The target is a DUF2262 domain-containing protein from Chitinophaga terrae, with the sequence: MGLFNFFKKPLRINDEFFGPLRYIEIKGARGYFEGKGLFAPLGYETEYLIEAETSGPAEWQKEFYKNLQLEFDGYIEKIKPLITDELREEDPDIEIGDFKDEFTLVNITIPFSHTPVVRWNMAFTTIHEADHYVTVEFSGDEPVEAVLE

The starting design is an 80-residue helical minibinder, with the sequence: MSKKEKELRRSYRKIIIILRYQVEEMREQGASEEEWRRFKQVLKDLFKEIARESPDLAAFHLKMLSEIVEIPDEALEELS

The site is a face of the target's β-strands and the loops around it. The binder lays its first helix across this face, from Arg10 and Arg13 near the target's Tyr133 to Glu25 near the target's Arg30, with Ile15, Ile18 and Leu19 gathered against the target's Ile26. Every structure and binding outcome here comes from computation, and nothing has been measured.

In comparison to the starting design, the variant carrying Tyr21Arg, Gln22Ile and Phe60Leu shows a large loss of predicted affinity and cannot be placed reliably on the target. The binder's Tyr21 ordinarily lies against the target's Thr109, Pro111 and Arg119 and hydrogen-bonds to Trp120, Asn121 and Glu137. Its neighbour Gln22 bonds to the target's Glu51 and Arg30 backbone, which an isoleucine side chain cannot do. Phe60, in the third helix, has no lasting contact to lose, but the three effects cannot be separated.

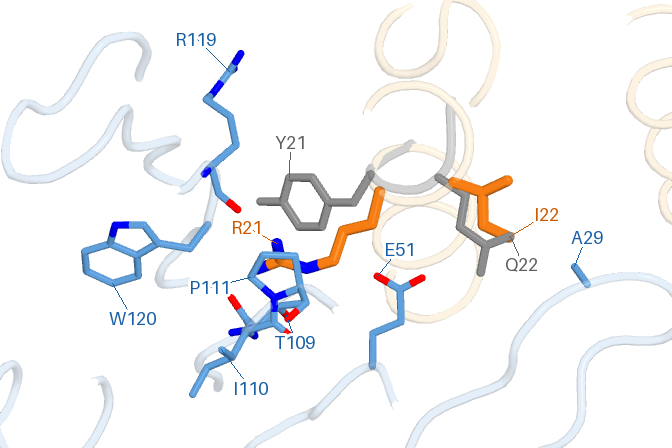
Tyr21Arg and Gln22Ile overlaid on the earlier pose near the target's Glu51, Thr109 and Arg119, with old side chains gray, new ones orange and target residues blue. Here and below, any dashes link polar atoms that lie close in one sampled model; the text goes by what most predictions agree on, which may be fewer bonds.

For the Lys14Asn variant, the predicted verdict is an equivalent binder. The lysine forms salt bridges with the target's Glu34 and Glu47, whereas asparagine hydrogen-bonds to Glu34, keeps the contact with Leu49 and adds one with Tyr32. A positive charge thus appears dispensable here. The starting design remains the running best.

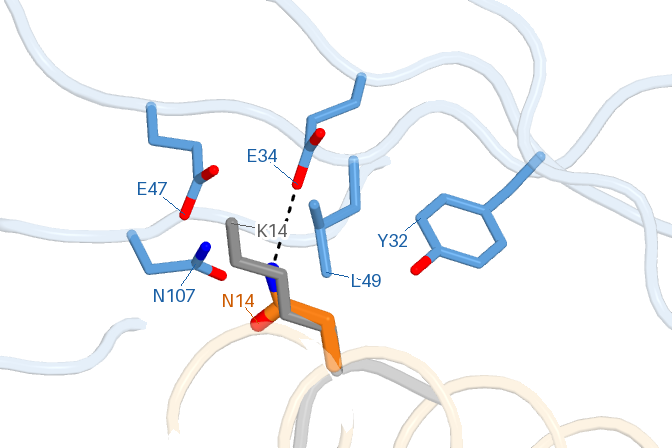
Lys14Asn beside the target's Tyr32, Glu34, Glu47 and Leu49.

With Arg13Trp, Leu19Lys and Gln22Arg, the binder is predicted to bind far less readily, and its position becomes uncertain. Tryptophan cannot reproduce Arg13's salt bridge with the target's Glu149, lysine brings charge to a hydrophobic contact with the target's Ile26, and arginine replaces the hydrogen-bonding amide of Gln22. Any of these could contribute.

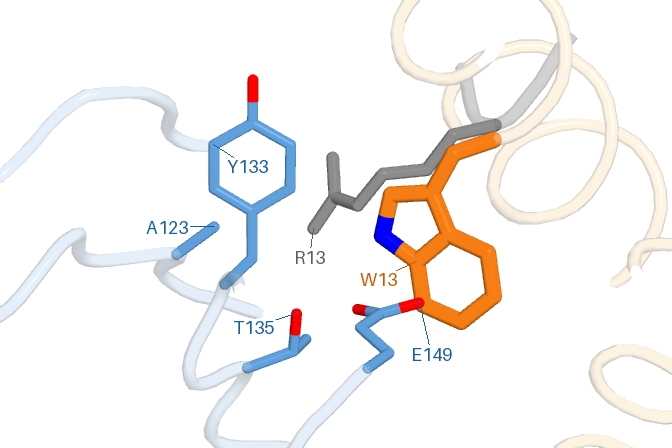
Arg13Trp overlaid on the earlier pose near the target's Tyr133, Thr135 and Glu149.

The binder with Lys14Tyr, Ile17Lys and Glu28Gln underperforms the running best by a wide predicted margin, with no dependable binding mode. Tyrosine removes the charge facing the target's Glu34 and Glu47 and adds a bulky ring. Ile17 only grazes the target's Thr109 and Asn121, as Glu28 does its Thr115, though this variant cannot clear either substitution.

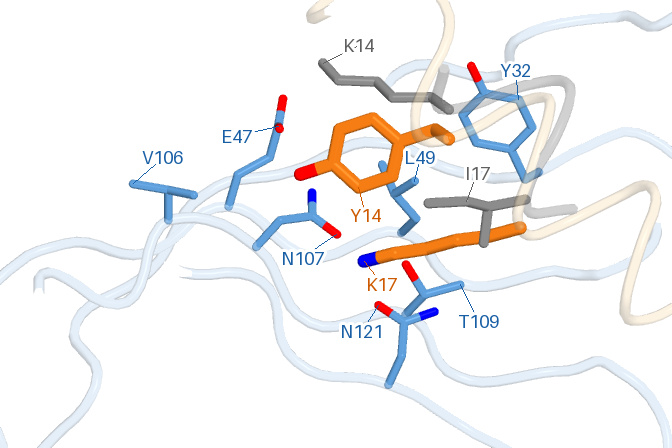
Lys14Tyr and Ile17Lys overlaid on the earlier pose near the target's Glu47, Leu49, Thr109 and Asn121.

The Met64Lys variant's predicted engagement with the target remains steady. This third-helix residue trades a glancing contact with the target's Glu149 for one with Val147, and the new charge finds no salt bridge. The mutation is not retained.

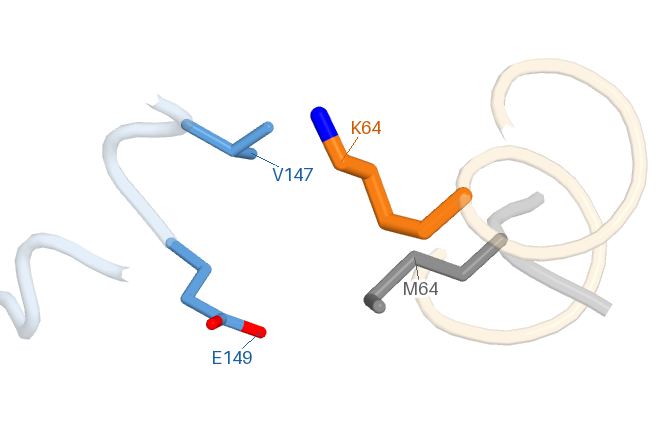
Met64Lys near the target's Val147 and Glu149.

Relative to the running best, Gln22Asn brings a loss of predicted affinity. Asparagine offers the same amide on a side chain one carbon shorter. It keeps the hydrogen bond to the target's Arg30 backbone but loses that to Glu51, suggesting that glutamine spans the two more easily.

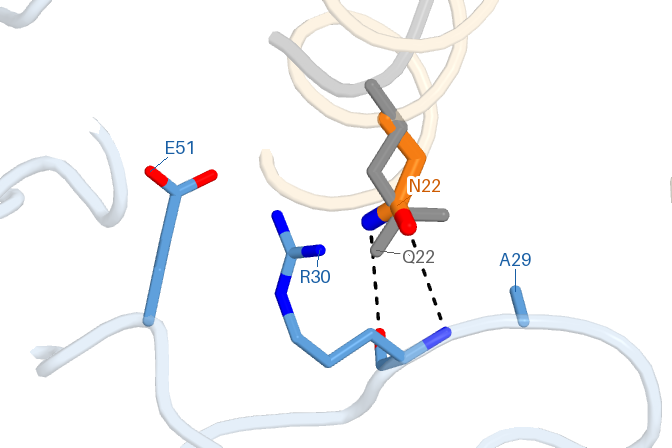
Gln22Asn beside the target's Arg30 and Glu51.

The Asp45Asn variant is computed to be an impaired binder. In the second helix, Asp45 has no persistent partner on the target, while asparagine rests against the target's Leu3. The binder's Glu25 loses its hydrogen bond to the target's Ser113, but the contacts offer no clear explanation.

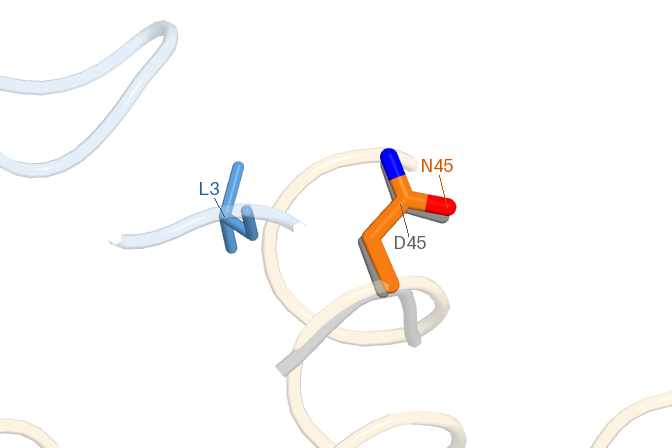
Asp45Asn near the target's Leu3.

Carrying Lys6Arg, Leu19Tyr and Arg20Lys, the binder is expected to bind much less readily. Arg6 makes no regular contact, but Tyr19 keeps the target's Ile26 and reaches Ala29 and the Lys27 backbone, and Lys20 forms a salt bridge with the target's Glu137. Meanwhile, the binder's Gln22 and Glu25 lose their bonds to the Arg30 backbone and Ser113. The larger ring may disturb this loop region, although no mutation is isolated.

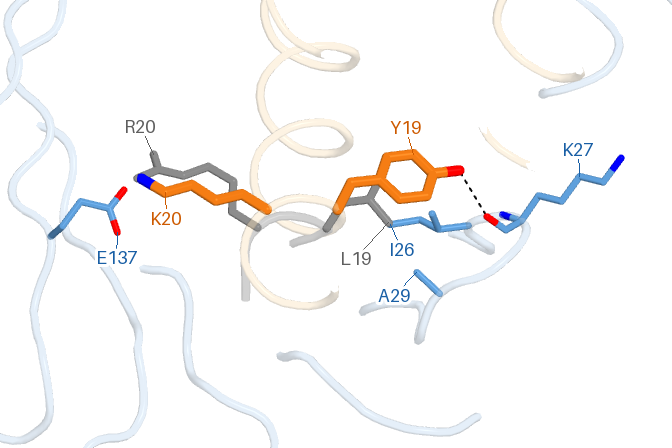
Leu19Tyr and Arg20Lys beside the target's Ile26, Lys27, Ala29 and Glu137.

The binder with Lys14Tyr alone falls far short of the running best in predicted binding, and again has no reliable placement. This mutation is therefore sufficient for a loss like that of the earlier triple variant containing it. Since neutral asparagine is tolerated, the ring's bulk beside the target's Glu34 and Glu47 is a likelier cause than the missing charge.

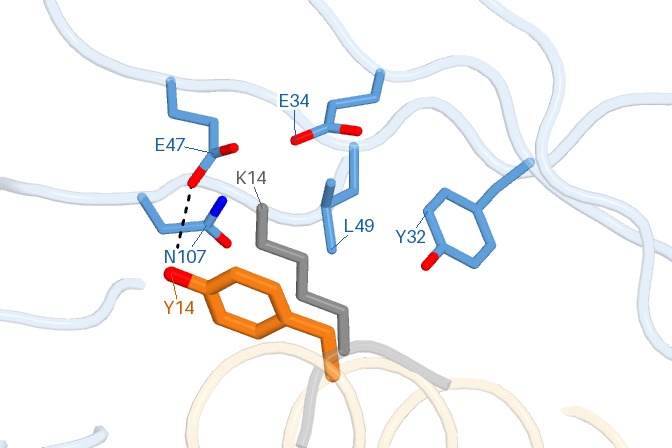
Lys14Tyr among the target's Tyr32, Glu34, Glu47 and Leu49.

The Gln22His variant's modelled engagement fades sharply, leaving its position unresolved. Histidine can form hydrogen bonds, but its rigid ring probably cannot match the way glutamine links the target's Arg30 backbone and Glu51.

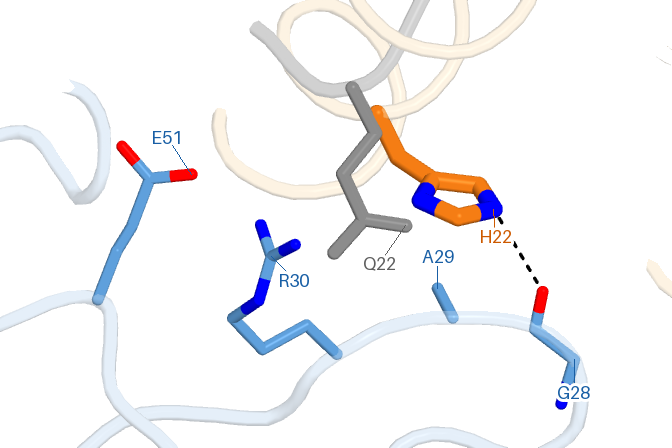
Gln22His near the target's Ala29, Arg30 and Glu51.

Against the running best, Lys14Phe shows a large drop in predicted affinity. The ring lies against the target's Leu49 and Asn107 but offers Glu34 and Glu47 neither a salt bridge nor a hydrogen bond. Together with the tyrosine result, this suggests that the acidic patch suits a slender polar side chain better than an aromatic one.

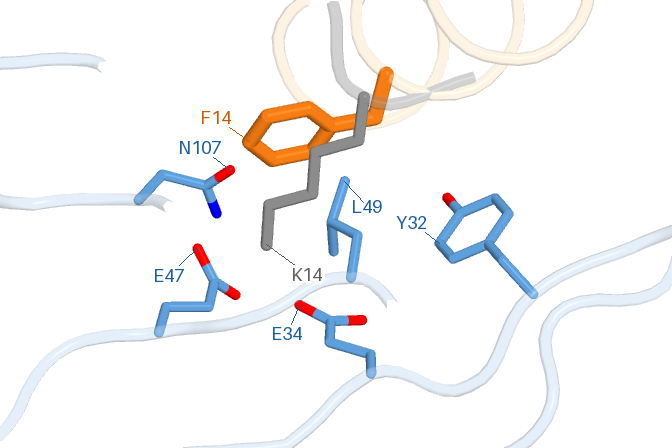
Lys14Phe among the target's Glu34, Glu47, Leu49 and Asn107.

For Tyr21Ala, the predicted verdict is a weaker binder. Alanine gives up the ring's broad contact and its hydrogen bonds to the target's Trp120, Asn121 and Glu137, and only brushes Glu51 and Arg119. The binder's Ile18 gains contact with the target's Leu49 and Thr109, apparently too little to compensate.

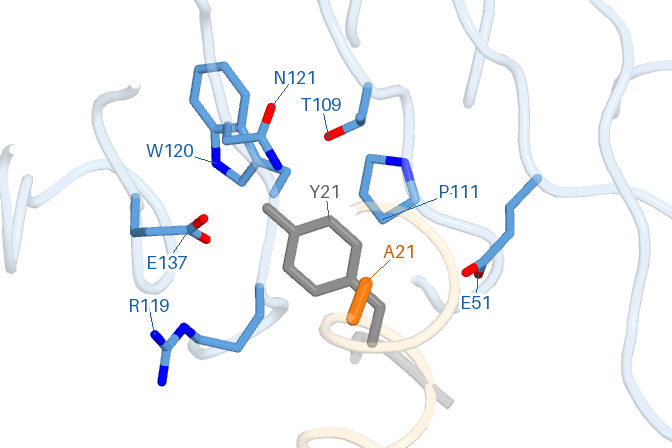
Tyr21Ala facing the target's Thr109, Pro111, Arg119, Trp120, Asn121 and Glu137.

With Glu24Leu, the binder is predicted to bind more readily. Glutamate scarcely meets the target's Arg119 despite their opposite charges, whereas leucine settles against it, plausibly using the hydrocarbon part of the arginine side chain. The binder's Arg13 also gains a hydrogen bond to the target's Asn107. This variant becomes the running best.

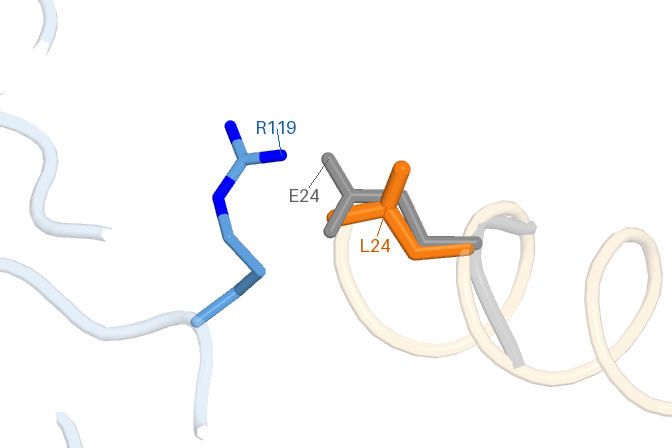
Glu24Leu beside the target's Arg119.

Adding Lys14Asn, Glu25Asp and Leu46Val gives a binder predicted to outbind the running best. Asn14 hydrogen-bonds to the target's Glu34 and Glu47 and touches Tyr32 and Leu49. Asp25 keeps the bond to the target's Ser113 but loses the salt bridge with Arg30, and remains near the like-charged Glu51. In the second helix, Val46 meets the target's Phe4, where leucine had no stable contact.

No single mutation can be credited, and Lys14Asn alone made no difference in the starting design. Leu24 also loses its contact with Arg119, so the gain does not depend on it. All three mutations join Glu24Leu in the running best.

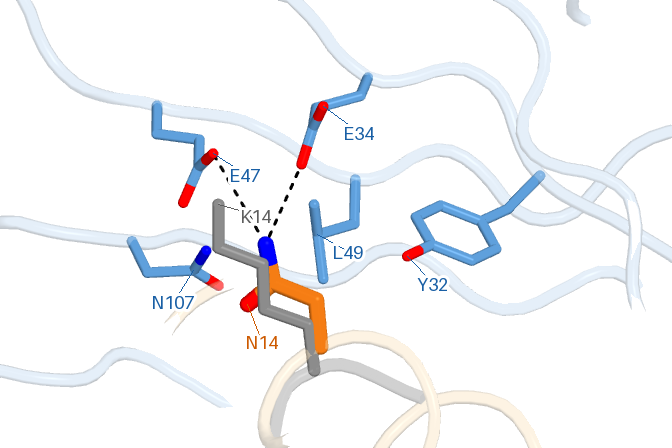
Lys14Asn among the target's Tyr32, Glu34, Glu47 and Leu49.

With Arg9Phe, Ser11Gln and Gln22Asn, predicted engagement weakens. Position 9 stays clear of the target, while Gln11 gives up serine's contact with the target's Phe6, and the binder's Asn14 loses its bond to Glu34. Asn22 here bonds to both the Arg30 backbone and Glu51, so a lost Glu51 bond cannot explain every loss seen with asparagine. The cause remains unassigned.

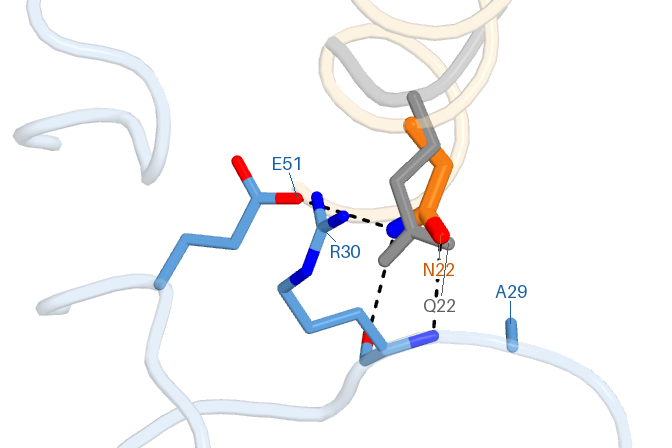
Gln22Asn near the target's Ala29, Arg30 and Glu51.

Compared with the running best, Ile15Val shows essentially no change in predicted affinity. Valine sits in the same hydrophobic cluster of the target's Phe4, Phe6, Ile26 and Tyr32, which seems to accept either branched side chain. Isoleucine is kept.

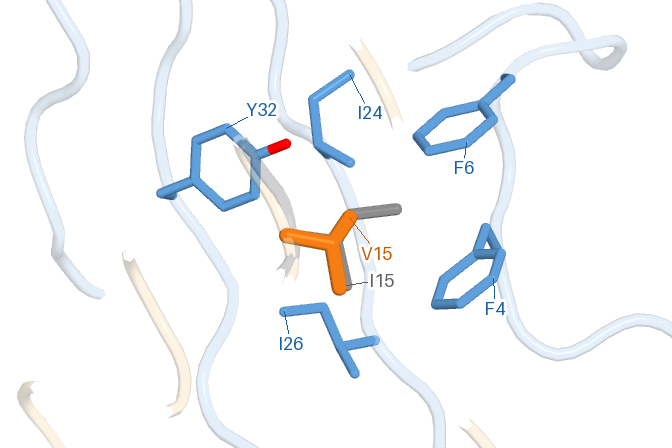
Ile15Val among the target's Phe4, Phe6, Ile26 and Tyr32.

The Gln29Lys variant is modelled as an equivalent binder. Neither residue, at the end of the first helix, makes sustained contact with the target, which probably explains why the added charge matters little. Glutamine stays.

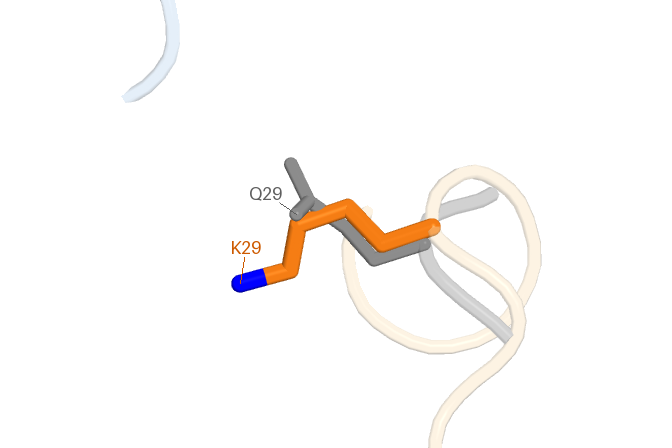
Gln29Lys, with no target residue close enough to be drawn.

Bearing Arg13Leu, the binder is expected to bind less readily. Leucine still lies against the target's Tyr133 and Glu149, but loses the hydrogen bond to Thr135 and the salt bridge with Glu149. The neighbouring Asn14 also loses its bonds to the target's Glu34 and Glu47. Arginine's charged tip therefore seems to supply something that nonpolar contact cannot.

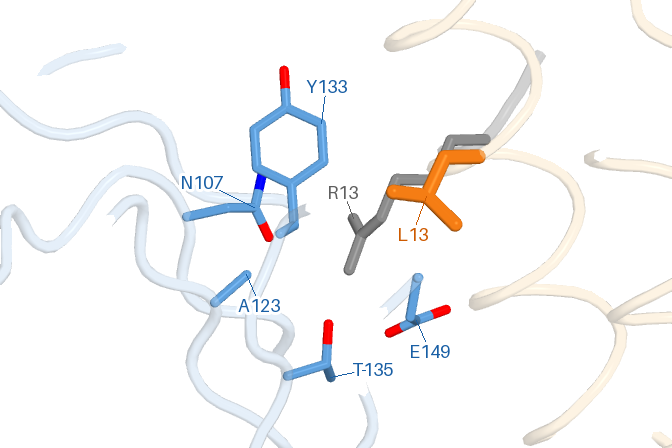
Arg13Leu beside the target's Tyr133, Thr135 and Glu149.

The binder with Arg10His, Ser11Leu and Val42Asp trails the running best by a large predicted margin. His10 replaces a salt bridge to the target's Glu47 with hydrogen bonds to Glu47 and Tyr133, and Leu11 meets the target's Ile24 instead of Phe6. Asp42 puts a charge against the target's Lys27 and Gly28 without forming a salt bridge. The binder's Asn14 also loses Tyr32 and Glu34, but responsibility cannot be divided among the mutations.

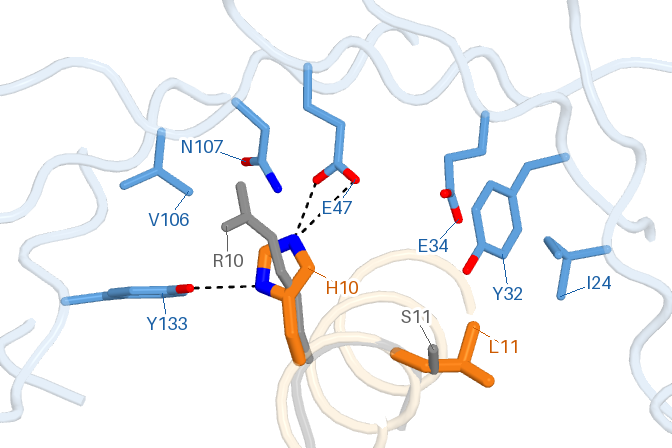
Arg10His and Ser11Leu near the target's Ile24, Tyr32, Glu47 and Tyr133.

The best design overall carries Lys14Asn, Glu24Leu, Glu25Asp and Leu46Val, has a confidently modelled interface, and is predicted to bind far better than the starting design. Its sequence is: MSKKEKELRRSYRNIIIILRYQVLDMREQGASEEEWRRFKQVLKDVFKEIARESPDLAAFHLKMLSEIVEIPDEALEELS

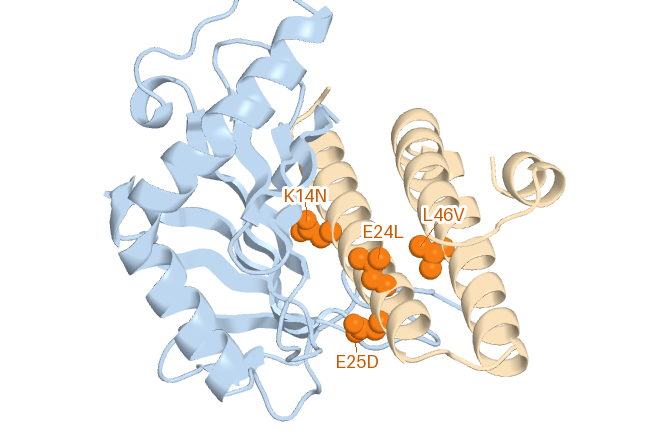
The final complex, with the target pale blue, the binder pale orange and the side chains that differ from the start as orange spheres.

The predictions favor a binder whose first helix carries the interface. They favor arginine at position 13 for the target's Thr135 and Glu149, asparagine or lysine at 14 for Glu34 and Glu47, tyrosine at 21 for the surface from Thr109 to Glu137, and glutamine at 22 for the Arg30 backbone and Glu51. Aliphatic residues at 15, 18 and 19 cover the target's hydrophobic patch around Ile26 and Tyr32, with isoleucine or valine serving at 15. Leucine is preferred to glutamate at 24, while Asp25 and Val46 are supported only as part of a combination.

The predictions disfavor aromatic rings at 14, asparagine or histidine at 22, alanine at 21, leucine at 13 and, for unclear reasons, asparagine at 45. Lysine at the peripheral positions 29 and 64 brings no predicted benefit, and new contacts offer little assurance where the established polar bonds are lost.